# Antibody Fv variants against a Devosia plasmid stabilization protein

The target was a plasmid stabilization protein from Devosia.

Target sequence: MPLKIKRLPLARADRLDIWLHIAADNISAADRLTDRLDEIVHRLSEFPEAGPSRPELGAGIRLYPVDNFLIFYRVAGDAIEIVRILHAARDITPDLLSD

Starting heavy (HC) and light (LC) chains, each numbered sequentially: VH: DVQLQESGPSLVKPSQTLSLTCSVTGDLSDIPYFSWIRKFPGNRLEYMGYVTYNGSTSYNPSLKSRISITRDTSKNQYYLDLNSVTTEDTATYYCANLSRGYWGQGTLVTVSA VL: DIVLTQSPATLSVTPGNSVSLSCRASQSVGDDLHWYQQKSHESPRLLIKYASTLQSGIPSRFSGSGSGTDFTLSINSVETEDFGMYFCQQSNNRPMTFGGGTKLEIK

Predicted starting complex, target first:
């Protein structure tokens, strides 16, 4: 049974910033990537343990790679919470995942 | 659920400016841009342009400097201005997000003396 | 501008039979070709994205194929609610453009 999907405000902002950056060159490529991110989030709602645990980044934090990006998420009750979506080359610290 | 609704005059005189509003309701925090499309008599569709959530625009060159698409994020409204209209601008006007397949109901604008 | 040529302009079919609708682009659009249905007095309805990706809520009798310049929308076992206009749309090059449409009507 899929968990409910909850996108936290920073994750929503991350998704829009990614779209805007890519759309400057190619709006179709921007839409393809955000469609793929949405598909992966749906799969994570069905299989929430698919991403490896990263407790050093925060309690319950897991990550899942999509192209050059990392989806950071956790299970909270009956929901999967999407915490951040960050470029994989970025230095990832607990501060970046703070609510 | 995102809902779009066009509003504005149904009759505009030649040489005037056609001004339409797209009112958007629902959760649009995930929608990066909105577009205007028009359908001419005879079922031909034309993509007019878009505005992004941060105000960037892209316009169909066929409309040249006649078109302006703007937004007011505090009201969740998107605007189309088309200057110097002629009878050839008679069409049904839609606001839309093509990526998600969201379309308004459309509004017929007739340009007539 | 990329011209999308749809054929045939009108397609008459008896419900239960299958049909294919053609869309040809004047230059390659890769997979950036999408299909819409529009019935009288309704807004366009997105059926297929990226040549072959069936959208949520669209019956599985619809399918899309092709890449580059030649694309096909197929409807297996046409139902009475399928009659109406069908448009292809490309997003590969600005401005985005639509085909002239195919009218699917009852035979």

All structures and outcomes reflect a model's prediction of the interface, and none was measured in a laboratory.

## Contacts along the target's helices

Trial 1 introduced HC I31L and LC S91A, where HC Ile31 had grazed target Leu16 and LC Ser91 target Ser28. The variant was predicted to perform better than the starting design and became the parent, the design on which further mutations were made. Both new residues remained marginal contacts. Elsewhere, LC Asp31 gained a salt bridge to target Arg32 and HC Pro32 lost its packing against target Leu16, so any benefit may have been indirect.

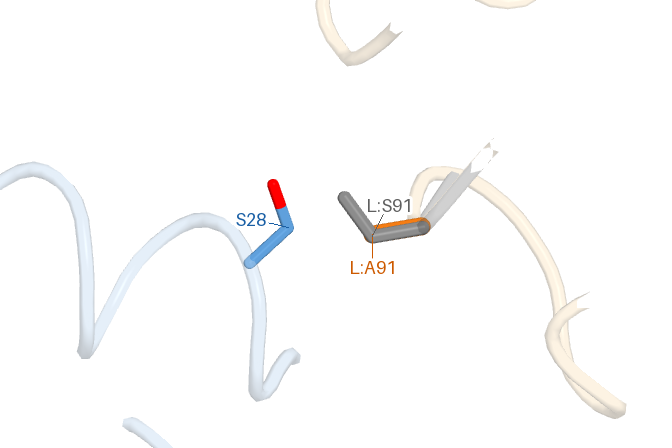
LC S91A is shown beside target Ser28, with the old side chain gray, the new one orange and target residues blue. Dashes in these pictures mark polar contacts in a single prediction; the discussion ignores those that don't recur across predictions.

Trial 2 combined HC D30N/S99W/R100K with LC K49W. HC Asp30, HC Arg100 and LC Lys49 had formed salt bridges with target Arg12, Asp38 and Asp35, respectively, while HC Ser99 had brushed target Asp31. With these mutations, predicted affinity fell sharply. The binder could not be placed reliably, perhaps because charge pairs were removed as bulky tryptophans arrived.

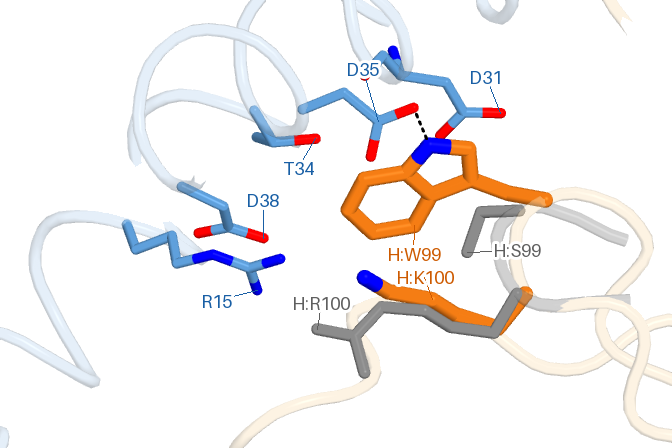
HC S99W/R100K is shown with target Arg15, Asp31, Asp35 and Asp38.

Trial 3 replaced two tyrosines through HC Y53M and LC Y50Q. HC Tyr53 had contacted target Leu16, Asp17 and Leu20, and LC Tyr50 target Arg32 and Asp35, each through both packing and hydrogen bonds. Against the parent, the variant lost on predicted affinity. HC Met53 retained only target Leu16 and LC Gln50 only target Arg32, suggesting that flexible chains covered these surfaces less well than rings.

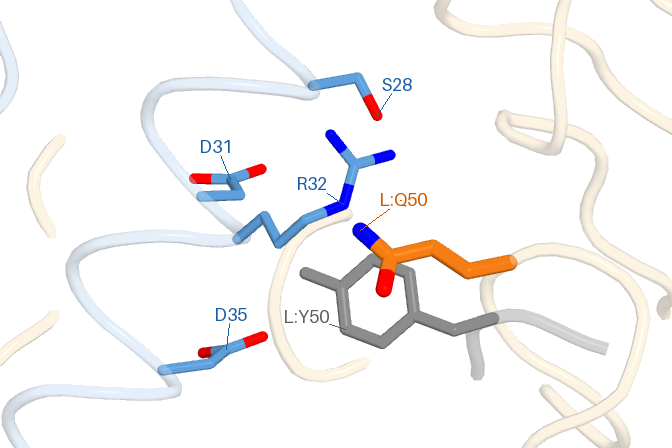
LC Y50Q is shown with target Ser28, Asp31, Arg32 and Asp35.

Trial 4 made HC L31F and LC D31S/D32Q/K49N. HC Leu31 had lightly touched target Leu16, both LC aspartates had paired with target Arg32, and LC Lys49 had paired with target Asp35. Modelled binding dropped steeply, and no dependable pose emerged. Neutralizing this cluster of complementary charges was a plausible cause, although the phenylalanine could have contributed.

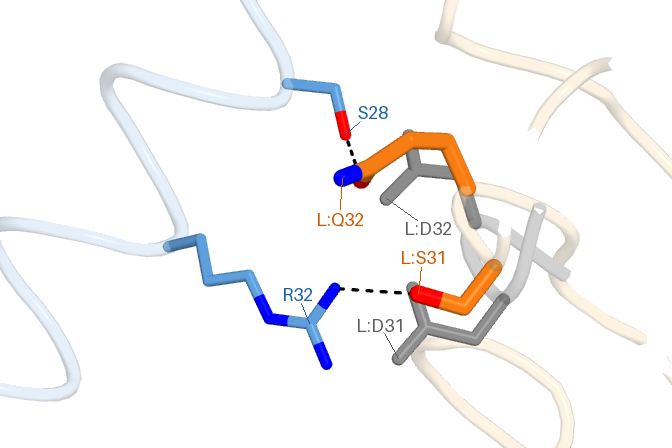
LC D31S/D32Q is shown with target Ser28 and Arg32.

Trial 5 joined HC S29L/R100Q to LC Y50F/N92S. HC Ser29 had hydrogen-bonded to target Arg12, and HC Arg100 had paired with target Asp38 while lying near the like-charged target Arg15. LC Tyr50 had engaged target Arg32 and Asp35, whereas LC Asn92 had made no lasting contact.

The variant was expected to bind more strongly and became the parent. HC Leu29 packed against target Arg15, neutral HC Gln100 only skirted target Asp35 and Asp38, and LC Phe50 lay against target Asp31 and Arg32. LC Ser92 remained unengaged. Nonpolar packing and relief of repulsion may have outweighed the lost polar bonds, but no mutation was tested alone.

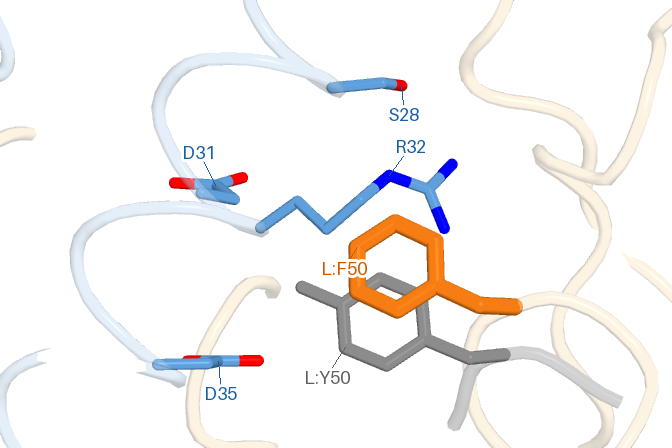
LC Y50F is shown with target Ser28, Asp31, Arg32 and Asp35.

## The HC loops and LC position 50

Trial 6 introduced HC D30T/Y33L. HC Asp30 had formed a salt bridge with target Arg12 and contacted target Arg15 and Leu16. HC Tyr33 had packed against target Trp19, Ile27 and Asp31, also hydrogen-bonding to the last. The variant performed better than the parent in the prediction and replaced it. HC Thr30 only grazed its neighbors, HC Leu33 kept just target Trp19, and several LC contacts disappeared. These losses did not explain the improvement.

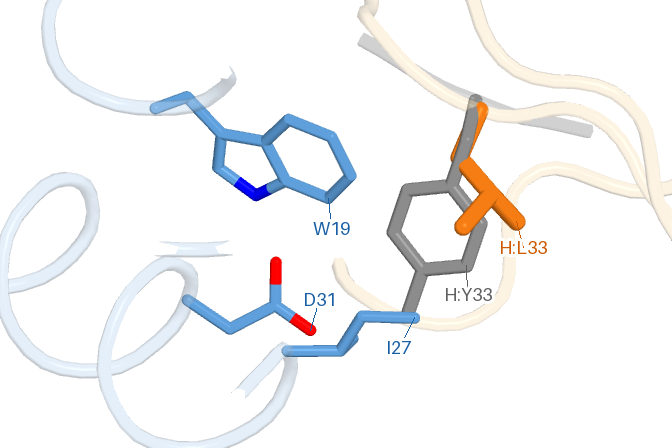
HC Y33L is shown with target Trp19, Ile27 and Asp31.

Trial 7 placed charges at two aromatic positions through HC Y53R and LC F50E. HC Tyr53 had rested on target Leu16, and LC Phe50 on target Arg32. Computed affinity fell greatly, and the binder's position became uncertain. Arginine probably suited the leucine surface poorly, while glutamate, though complementary to target Arg32, risked repulsion from target Asp31 and Asp35.

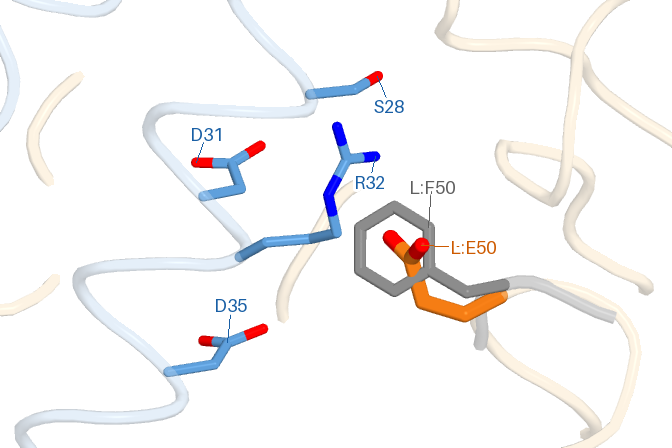
LC F50E is shown with target Ser28, Asp31, Arg32 and Asp35.

Trial 8 combined HC Y53V/N54F/S99R with LC F50L. The original residues had packed against target Leu16, Leu20, Asp31 and Arg32, respectively. The variant lost heavily to the parent on predicted affinity, and no trustworthy pose was obtained. The smaller aliphatic residues may have replaced the rings inadequately, or the enlarged residues at HC 54 and 99 may have crowded the interface.

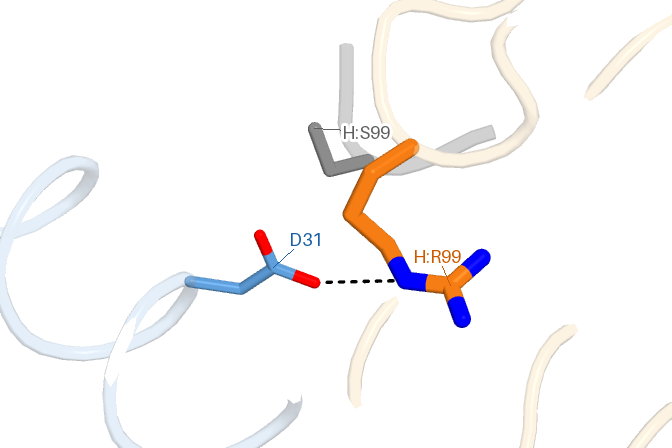
HC S99R is shown with target Asp31.

Trial 9 made HC L28I/Q100W. HC Leu28 had brushed target Arg7 and Arg12, and HC Gln100 target Arg15, Asp35 and Asp38. Predicted binding dropped markedly. HC Ile28 made no stable contact, and HC Trp100 packed against target Arg15, while HC Leu29 lost both that residue and target Arg7. The indole may have displaced a more useful contact.

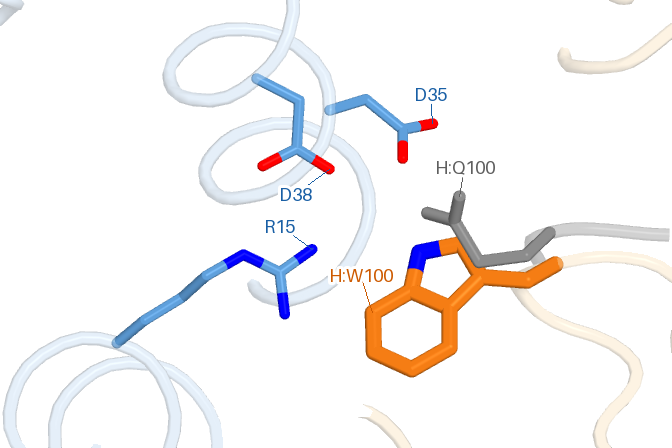
HC Q100W is shown with target Arg15, Asp35 and Asp38.

Trial 10 introduced HC L29R/Y53F, where HC Leu29 had lain against target Arg7 and Arg15, and HC Tyr53 against target Leu16. The variant was expected to bind far less strongly. HC Arg29 moved to target Arg12 and Leu16, HC Asp27 gained a salt bridge to target Arg12, and HC Phe53 kept target Leu16. Repulsion from the target's arginines may have shifted the binder, although the missing hydroxyl could also have mattered.

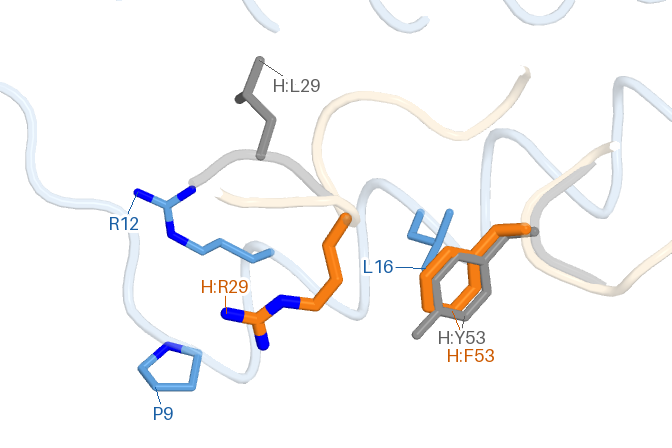
HC L29R/Y53F is shown with target Pro9, Arg12 and Leu16, with the old binder laid onto the new pose.

## The LC periphery and the first HC loop

Trial 11 made LC G30K/R94K. LC Gly30 had no persistent target contact, and LC Arg94 only grazed target Ile27. The variant was predicted to perform on par with the parent, which was retained. Neither lysine engaged the target steadily, consistent with tolerant positions at the rim.

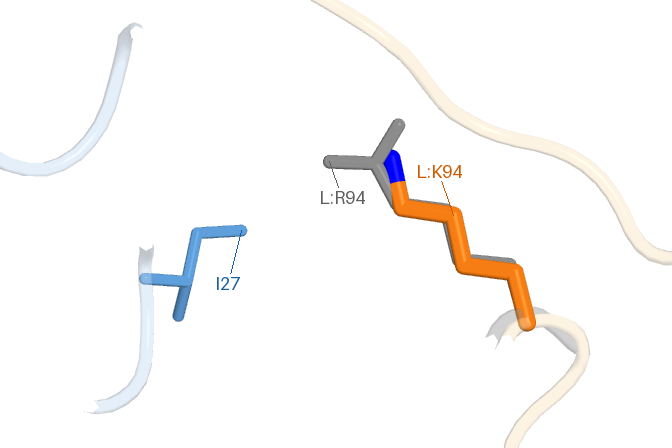
LC R94K is shown with target Ile27.

Trial 12 altered the first HC loop through HC D27N/L28I/P32R/L33Q. HC Asp27 and Leu28 had lightly touched target Arg12, the latter also reaching target Arg7, while HC Pro32 and Leu33 had packed against target Trp19. Modelled affinity fell severely, with no reliable placement of the binder. Polar side chains probably covered the indole poorly, and removing proline may have loosened the loop.

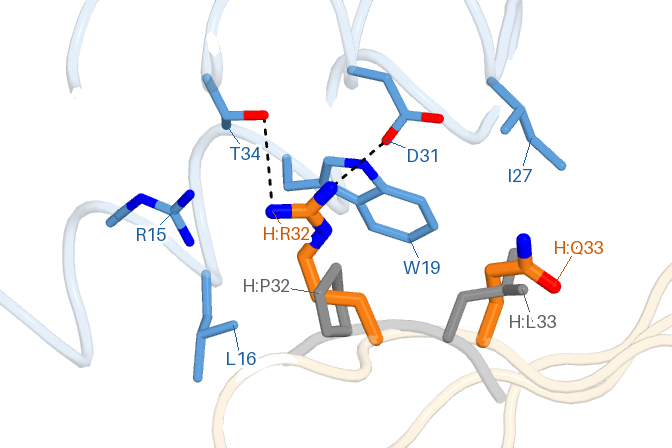
HC P32R/L33Q is shown with target Arg15, Leu16, Trp19, Ile27 and Asp31.

Trial 13 introduced HC L29E/Y53R, replacing the leucine against target Arg7 and Arg15 and the tyrosine against target Leu16. Against the parent, the variant lost by a wide margin on predicted affinity. HC Glu29 packed against target Arg12 without forming a salt bridge, and HC Arg53 still reached target Leu16. Both charges tried at HC 29 had thus forfeited the leucine's contacts, suggesting a preference for nonpolar packing, though HC 53 also changed each time.

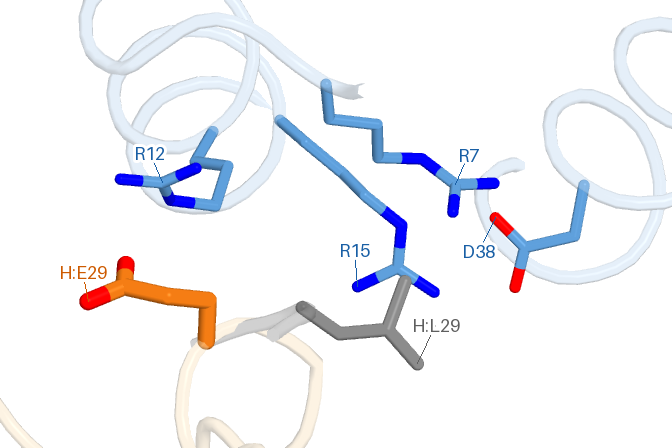
HC L29E is shown with target Arg7, Arg12, Arg15 and Asp38.

## The surface around target Arg32 and Asp35

Trial 14 paired HC Q100K with LC F50W. HC Gln100 had skirted target Arg15, Asp35 and Asp38, and LC Phe50 had packed against target Arg32. Predicted binding stayed about level, and the parent was kept. HC Lys100 formed salt bridges with target Asp35 and Asp38 but approached target Arg15, so attraction and repulsion may have cancelled. LC Trp50 preserved the ring contact with target Arg32 and added target Asp31.

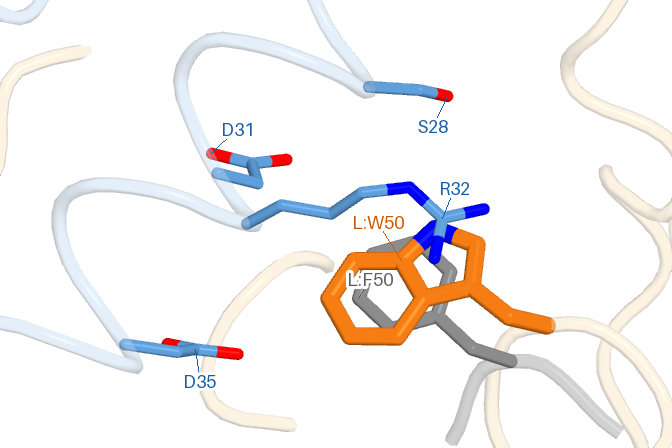
LC F50W is shown with target Ser28, Asp31, Arg32 and Asp35.

Trial 15 combined HC T30S with LC F50Y/T53K/R94K. HC Thr30 had grazed target Arg12, Arg15 and Leu16, and LC Arg94 target Ile27. LC Phe50 had rested on target Arg32, while LC Thr53 had no steady partner. The variant was expected to bind less strongly than the parent. LC Tyr50 added a hydrogen bond to target Asp35 and LC Lys53 a salt bridge to target Glu39, while the other two positions remained marginal. These contacts did not account for the decline, although such polar bonds may not repay the cost of shedding water.

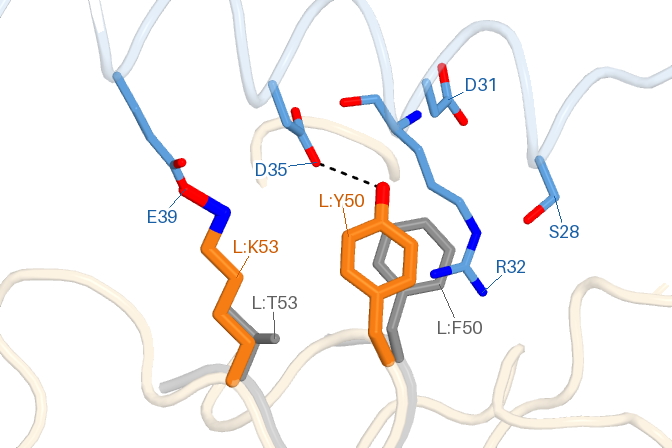
LC F50Y/T53K is shown with target Arg32, Asp35 and Glu39.

## The resulting interface

The best design came from trial 6 and carried HC S29L/D30T/I31L/Y33L/R100Q and LC Y50F/S91A/N92S. Its interface was modelled with confidence, and its predicted binding was far better than that of the starting design.

Final sequences: VH: DVQLQESGPSLVKPSQTLSLTCSVTGDLLTLPLFSWIRKFPGNRLEYMGYVTYNGSTSYNPSLKSRISITRDTSKNQYYLDLNSVTTEDTATYYCANLSQGYWGQGTLVTVSA VL: DIVLTQSPATLSVTPGNSVSLSCRASQSVGDDLHWYQQKSHESPRLLIKFASTLQSGIPSRFSGSGSGTDFTLSINSVETEDFGMYFCQQASNRPMTFGGGTKLEIK

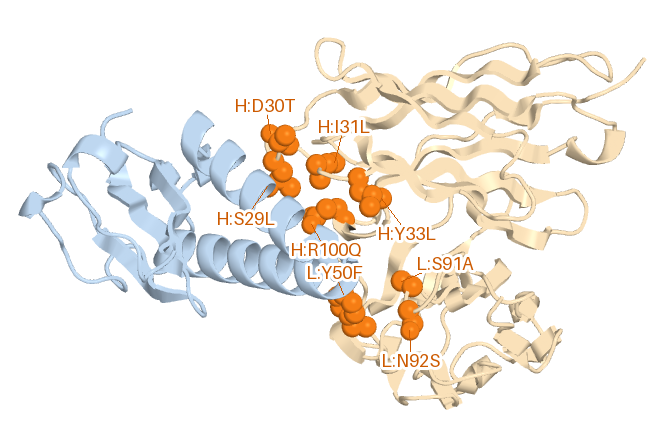
The whole final complex is shown with the target pale blue, the binder pale orange and side chains that differ from the start as orange spheres.

Because every trial changed several residues, preferences at single positions remained inferences. On the HC, the predictions favored nonpolar Leu29 against target Arg7 and Arg15, and compact, hydrophobic Pro32 and Leu33 against target Trp19. They also favored keeping HC Tyr53 on target Leu16, since every variant that replaced it fared worse. HC Tyr50, Thr52, Asn54 and Ser99 completed this surface against target Ile27, Trp19, Leu20 and Asp31, respectively.

On the LC, the predictions favored an aromatic ring at position 50 against target Arg32, either phenylalanine or possibly tryptophan. Around it, they favored keeping LC Asp31 paired with target Arg32, LC Asp32 hydrogen-bonded to target Ser28 and LC Lys49 paired with target Asp35.

The predictions argued against charges at HC 29 and 53, polar residues facing target Trp19, large side chains at HC 99, tryptophan at HC 100 and neutralizing the LC charge cluster. Additional salt bridges did not by themselves signal stronger predicted binding.